Antibody Fv variants against a DUF3572 family protein

The antibody covered a largely helical surface on a DUF3572 family protein from Sphingomonadales, where leucines and a tryptophan lay among charged side chains and polar loops. All structures and outcomes here were predicted by computation, and none was tested by experiment.

Target sequence: MPGHDKSADRDERTPEVFALEALGWALTDEKRAERLLSLTGLTPERLRHGIDDRSVQAAVLDFLAGHEPDLVAAADALNTKPETLVAAAKELNA

Starting Fv: VH: EVQLVQSGAEVKKPGSSVKVSCKASGGTILFMLISWVRQAPGQGLEWMGAILPIMRKTNYAQKFQGRVTITADESTSTAYMELSSLRSEDTAVYYCARMQYGPSSRLYWGQGTLVTVSS VL: NFMLTQPHSVSESPGKTVTISCTRSSGSISHGYLQWYQQRPGSAPTTVIYFKNKRPSGVPDRFSGSIDSSSNSASLTISGLKTEDEADYYCQSIRYSDLLAVFGGGTKLTVL

In silico complex, binder last:
């Protein structure tokens, strides 16, 4: 594997925290929010009442994993790597 | 492009309340994270709280917990900050500000609302 | 929750370089969105750095931001100082999971 700064690899955020941060990022841009809602089938009502459900959290991260431009943009915005978000999605789906 | 336009200056007596409005033009407030920040004369910026209207989620700075209420009216694209039990040290310029996430993340500031609390 | 600590004031001559620090008290400086704002007297703040080191359109490239994980701090660096850079500068971090926003106390930059 290529060299990597091990001090920069530590990210103690849980998959649940990543999903909540990703949701906040997605919901604050109108076109991205509409795409999230359309592609996941989630409604604002479902999000408000079910955000603590693993299935809702997984759906948010799966939305990113299914569209590389959004995945890369989200990882950049959340100061993390795309593969970290994908791994979080897999963990929430497990 | 989104503009935040705040209500006009107010003069209030101690013990009263003030409600400042922040109208978002050029977009819907539903998808905006709106923060309220104040600045007393000669002082720094002091965060009071924020709202994310689509989630109906708020958070308040501990200093203002119990005195501040932040709301949003989605139909008029307007956020509000109400501060109760006003004291002279609440004299400040009150700003609303919007965080835009993503590659062009930045804070857009309203023009500010001067609230003067005097006996 | 956490605090962001900035020096109260800094000064430097035109043409020189200044660095303003912003140290986070607990939790990682890398978590959340780290911004820098410029505020001139009588004006609303404007963003000069967002997401640690990115510049909005219209902000000169002599403004730069950086993160130092080992000291748990962020820095705003202004090179080629101009008298128009004289202002108050604030760092700010936001944590989206609970909408917590924290401002530093502000740094007054004087250009002498």

Numbering is sequential along each chain. Antibody residues carry the prefix VH or VL, and residues without a prefix belong to the target. Each design was built on, and compared with, the best design so far.

1. The first design combined VL F51R and VL Y96R. The phenylalanine, in CDR-L2, had rested against D76, A77 and N79, while the tyrosine, in CDR-L3, grazed E21. Where these mutations were made, predicted affinity slipped, and the starting design was retained. The complex could not be modelled reliably, but nearby acidic residues were apparently not enough to favor two arginines over two rings.

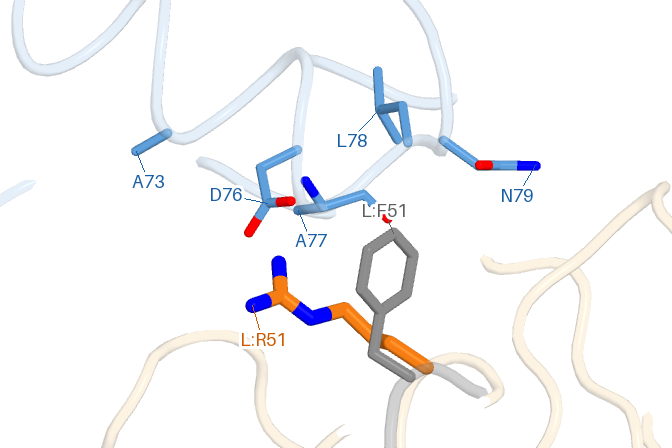
VL F51R overlaid on the earlier pose near D76, A77 and N79, with the old side chain gray, the new one orange and target residues blue. Each close-up shows one of several predicted models, with close polar atoms joined by dashes; the text goes by what most predictions agree on, which may be fewer bonds.

2. VH I54V shortened a CDR-H2 residue that touched L27 and P44 and made a backbone hydrogen bond to R48. VH G102A added a methyl group in CDR-H3, at the edge of W25 and R32. Once both were in the sequence, computed affinity was lower, and neither was kept. No dependable structure emerged; looser packing or a less flexible loop might have been responsible.

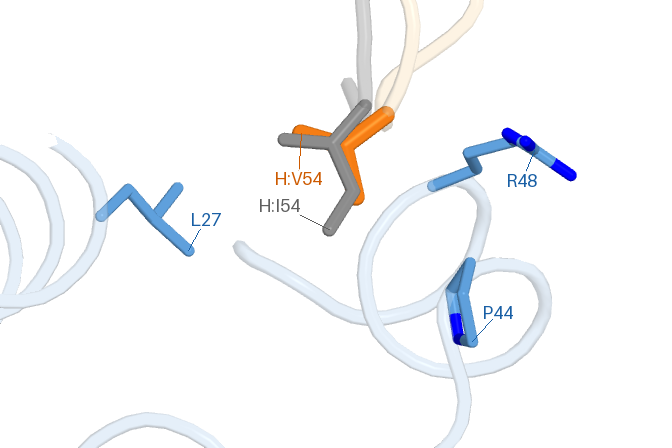
VH I54V beside L27, P44 and R48.

3. VH T28S removed a methyl group from a CDR-H1 residue that just reached E30. With this mutation, the Fv was predicted to bind more readily, and it became the best design so far. Serine touched E30 just as lightly, so the contacts did not explain the gain.

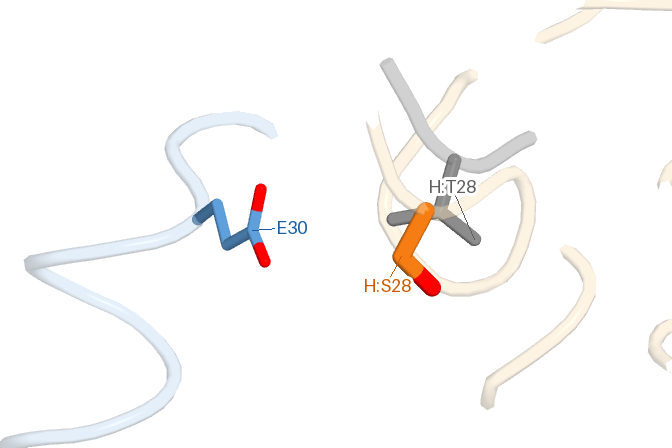
VH T28S beside E30.

4. VL Y33N in CDR-L1 and VL I94L in CDR-L3 replaced residues that had no steady target contact in the best design so far. Per the model, the pair greatly enhanced recognition, and both were carried forward. The asparagine hydrogen-bonded to the A77 backbone, while the leucine made no lasting contact. Elsewhere, VH M55 met R48, and hydrogen bonds formed from VL H31 to D11 and from VL K52 to the D76 backbone. The compact amide may have let VL settle closer, although neither mutation was tested alone.

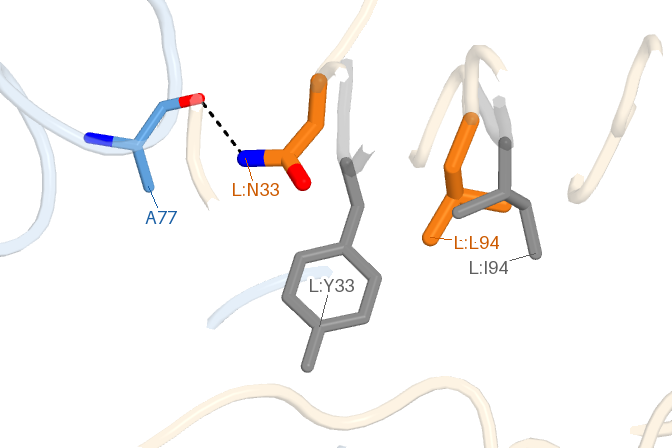
VL Y33N and VL I94L, shown with A77.

5. VL G32R replaced a CDR-L1 glycine that made a backbone hydrogen bond to N79, and VL R95K altered a CDR-L3 residue that brushed E21. Where both were made, predicted affinity fell steeply, and they were dropped. The binding geometry was uncertain, but arginine may have crowded a position suited to glycine.

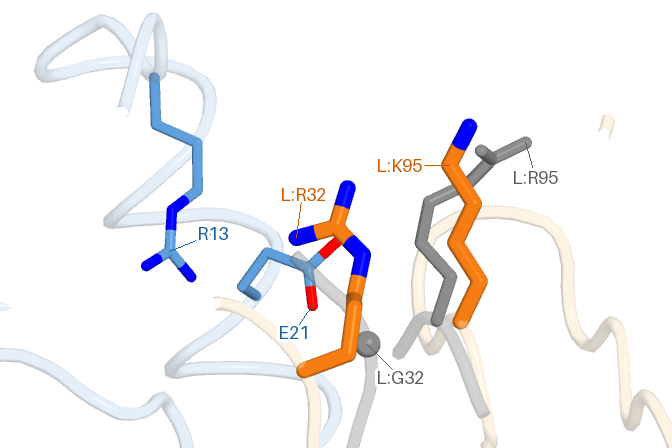
VL G32R and VL R95K, shown with R13 and E21.

6. VL S30D was paired with VL Y96S. The CDR-L1 serine had made a backbone hydrogen bond to N79; the tyrosine by now made one to E21 and lay against E21, G24 and W25. Once the pair was introduced, expected affinity was much lower, and it was set aside. With no trustworthy structure, loss of the ring was a plausible cause, though the added charge could also have mattered.

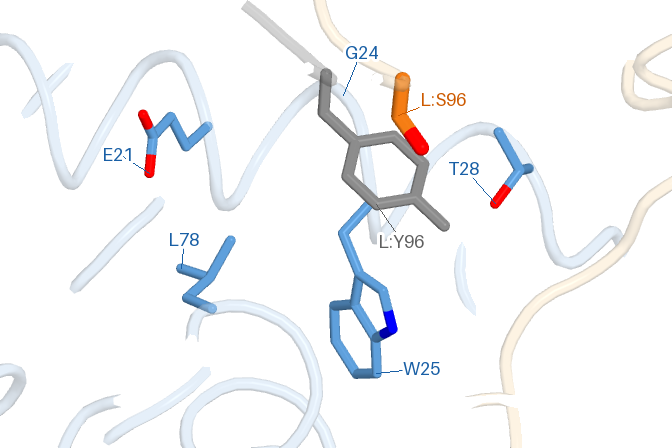
VL Y96S among E21, G24, W25, T28 and L78.

7. VL F51Y and VL K52Y changed neighbors in CDR-L2. The phenylalanine had touched A77, while the lysine formed a salt bridge with D76 and hydrogen bonds to its backbone and to N79. Carrying both, the Fv was predicted to bind more readily and became the best design so far. VL Y51 hydrogen-bonded to W25 and covered D76 and A77, and VL Y52 leaned on N79. VH Q100 gained a hydrogen bond to D29, VL K54 reached D76 and VL Y96 reached T28, while VL G32 lost its bond to N79. Together, the new contacts seem to have outweighed those surrendered.

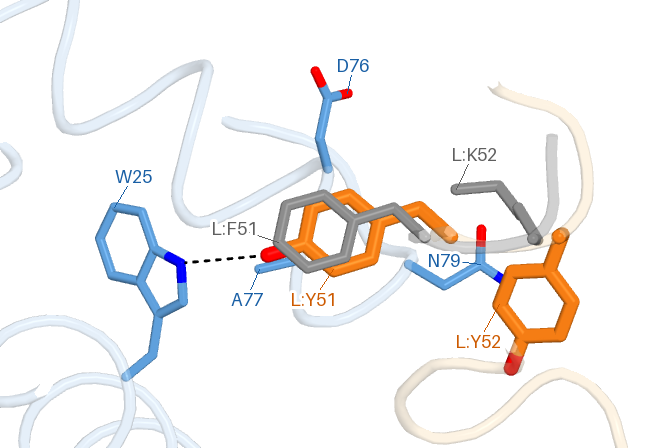
VL F51Y and VL K52Y with W25, D76, A77 and N79.

8. VH Q100T shortened the CDR-H3 glutamine that hydrogen-bonded to D29 and the T28 backbone, and VL R95Y replaced the arginine skirting E21. Per the model, the pair severely impaired recognition, and it was discarded. No reliable complex was obtained. Threonine probably could not span both of the glutamine's bonds, though the new tyrosine may have contributed.

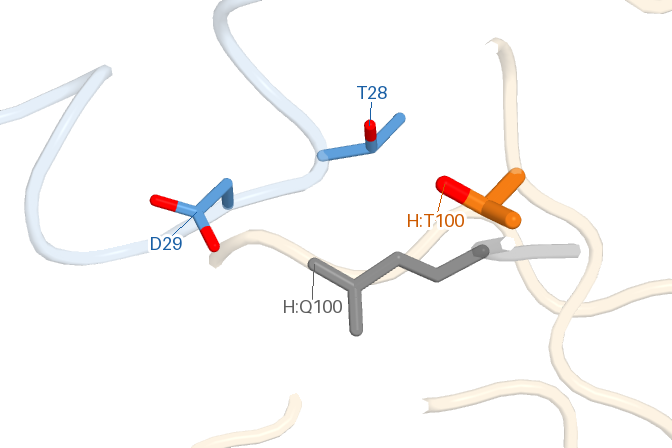
VH Q100T overlaid on the earlier pose beside T28 and D29.

9. VH R56V removed a CDR-H2 arginine that lay against R48 despite their like charges. Where this mutation was made, computed affinity dropped sharply, so arginine stayed. Valine scarcely reached R48. Although VH Y101 gained contact with W25, VH L33 left T28, and the hydrogen bonds from VH Q100 to D29 and VL N33 to A77 disappeared. The arginine may have helped seat the whole Fv.

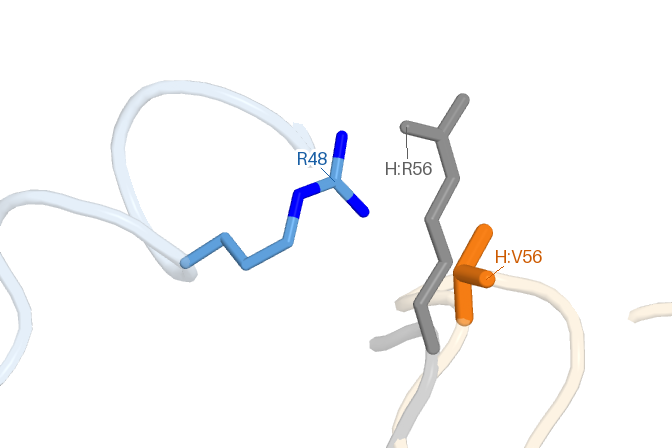
VH R56V beside R48.

10. VH R56E reversed the charge lying against R48, and VL S30Q lengthened the residue with a backbone hydrogen bond to N79. Once both were present, predicted affinity was far lower, and neither was retained. Yet glutamate packed against R48 and formed a salt bridge, while glutamine kept the N79 bond and reached S7. These seemingly favorable contacts left the loss unexplained.

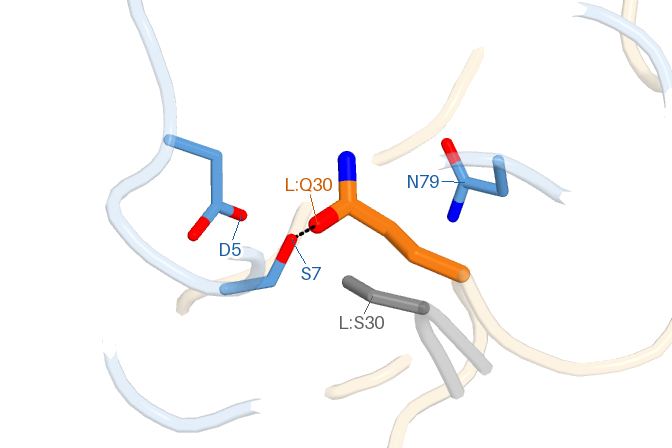
VL S30Q with D5, S7 and N79.

11. VH L52N and VH I54Y both lay in CDR-H2. The leucine had skimmed G24, L27 and T28, and the isoleucine had engaged L27, P44 and R48. So altered, the Fv was expected to bind far less readily and was not pursued. Its placement was uncertain, but a polar amide and a bulky ring may have fitted this nonpolar patch poorly.

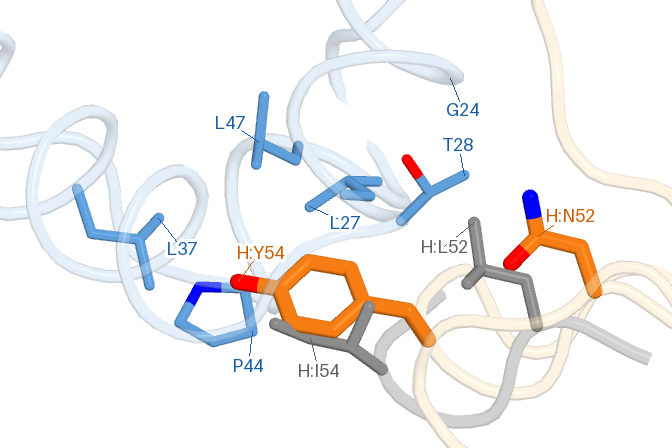
VH L52N and VH I54Y with G24, L27, T28, L37, P44 and L47.

12. VH R56Y put an aromatic ring in place of the arginine alongside R48. Per the model, this strongly impaired recognition, and arginine was kept. Tyrosine still rested on R48, so the contacts offered no clear cause; packing there was apparently insufficient by itself.

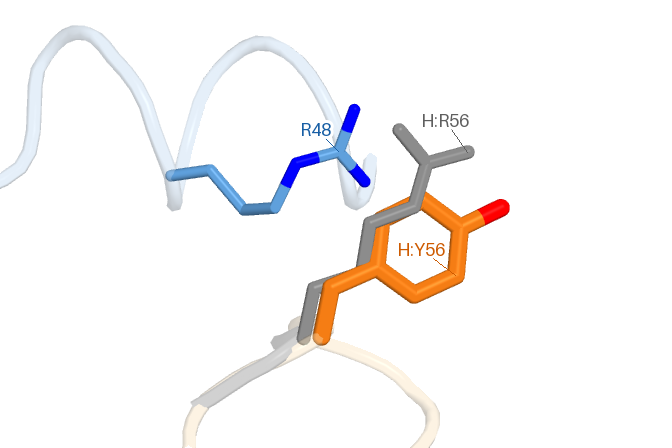
VH R56Y beside R48.

13. VL H31Y enlarged the CDR-L1 residue that hydrogen-bonded to D11 and pressed against R13. Where it was made, modelled affinity fell steeply, so histidine remained. Tyrosine only brushed R13, L78 and N79. The D11 bond vanished, as did those from VH Q100 to D29, VL S30 to N79 and VL N33 to A77, suggesting that the larger ring unsettled a wider polar network.

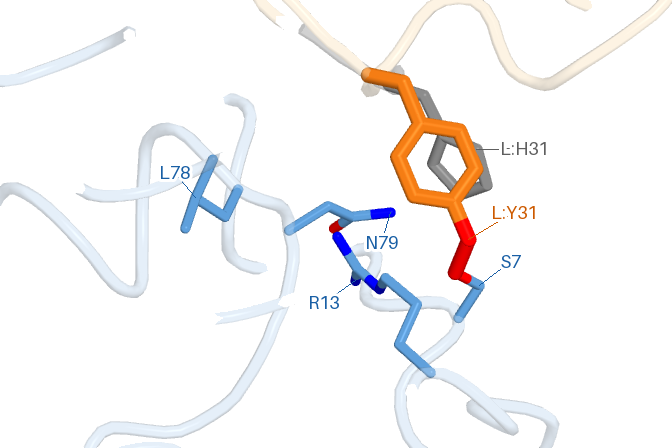
VL H31Y with S7, R13, L78 and N79, the earlier Fv overlaid on the new pose.

14. VL Y51F removed the hydroxyl from a residue that hydrogen-bonded to W25 and covered D76 and A77. VL Y96H replaced the ring spanning E21, G24, W25, T28 and L78. Once both were in place, predicted affinity was much lower, and both tyrosines were kept. No convincing complex resulted; the missing hydroxyl, the smaller ring or both could have been responsible.

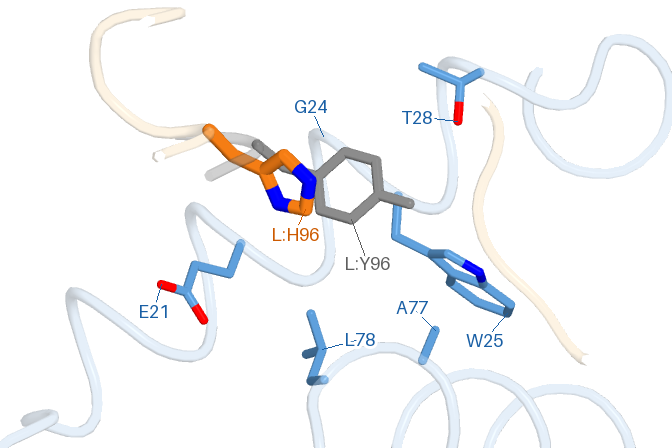
VL Y96H among E21, G24, W25, T28, A77 and L78.

15. VL Y96A alone truncated that same CDR-L3 tyrosine, which also made a backbone hydrogen bond to E21. With alanine there, the Fv was predicted to bind far less readily, and the mutation was dropped. Alanine held no steady contact, and the antibody shifted. VH Q100 and VH P103 settled against T28 and A77, respectively, but VH L33 lost T28, and the bonds from VH I54 to R48 and VH Q100 to D29 broke. The ring therefore appeared to anchor the interface.

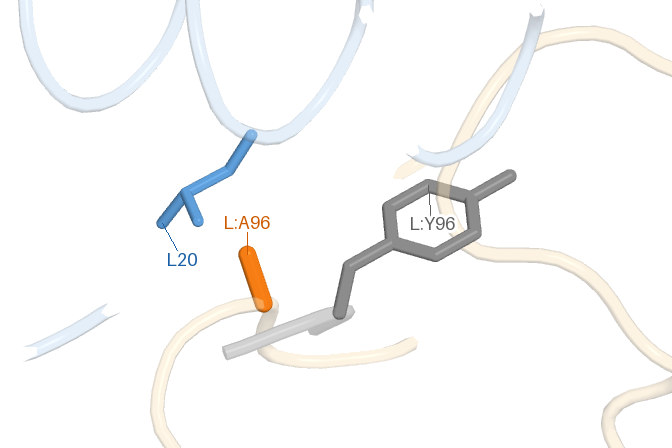
VL Y96A with L20, the earlier Fv overlaid on the new pose.

16. VH R98L changed a CDR-H3 residue that grazed T28, and VL Y52P replaced the ring lying on N79. Per the model, the pair impaired recognition, and it was left behind. Neither new residue kept a stable contact, although VL S30 gained a hydrogen bond to N79. Lost packing, proline's backbone constraint or the missing charge might account for the decline.

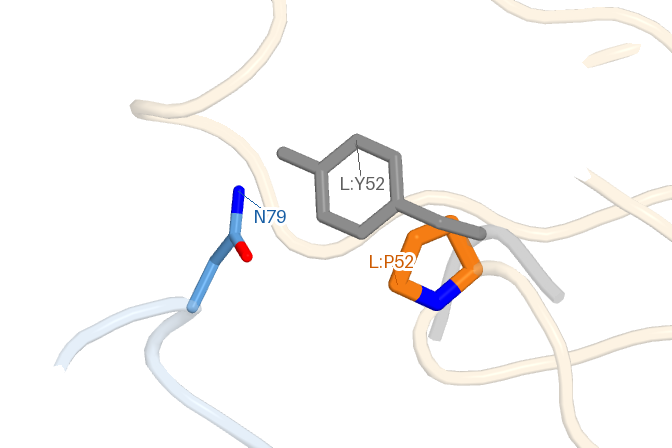
VL Y52P beside N79.

17. VH R98K exchanged the arginine at the edge of T28 for another basic residue. Where it was made, predicted affinity was roughly preserved, and the best design so far stood. Lysine touched T28 equally lightly, suggesting that either long, positive side chain would serve.

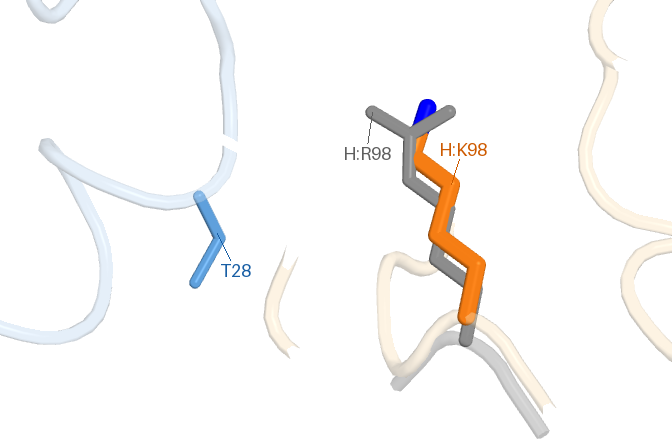
VH R98K beside T28.

Design 7 was the best overall, carrying VH T28S with VL Y33N, VL I94L, VL F51Y and VL K52Y. Its interface was modelled with confidence, and its predicted binding was far better than that of the starting Fv.

Final Fv: VH: EVQLVQSGAEVKKPGSSVKVSCKASGGSILFMLISWVRQAPGQGLEWMGAILPIMRKTNYAQKFQGRVTITADESTSTAYMELSSLRSEDTAVYYCARMQYGPSSRLYWGQGTLVTVSS VL: NFMLTQPHSVSESPGKTVTISCTRSSGSISHGNLQWYQQRPGSAPTTVIYYYNKRPSGVPDRFSGSIDSSSNSASLTISGLKTEDEADYYCQSLRYSDLLAVFGGGTKLTVL

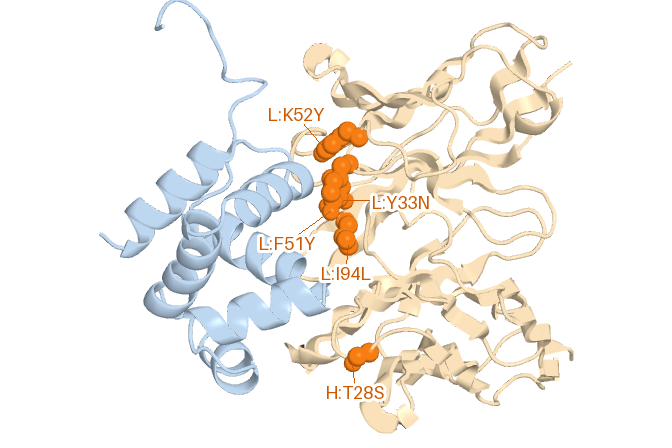
The final complex, with the target pale blue, the Fv pale orange and side chains differing from the start as orange spheres.

The predictions favored a large aromatic anchor, tyrosine at VL 96, across the helix from E21 to T28, with VL S97 hydrogen-bonding to E21 beside it. In the preferred design, nonpolar VH I54 and VH M55 covered the patch formed by L27, P44 and L47, while VH F31 and VH L33 lay over the stretch from T28 to A33. Around D76 to N79, the predictions favored a small amide at VL 33 and tyrosines at VL 51 and VL 52, although each arrived in a paired mutation. Histidine at VL 31 and glutamine at VH 100 supplied hydrogen bonds to D11 and D29, and arginine at VH 56 was preferred despite the neighboring charge of R48. The changes to avoid, on the evidence of single mutations, were removing the VL 96 ring, enlarging VL 31 to tyrosine, and placing valine or tyrosine at VH 56. Paired mutations also argued, less directly, against resizing VH I54, shortening VH Q100 or adding bulk at VL G32.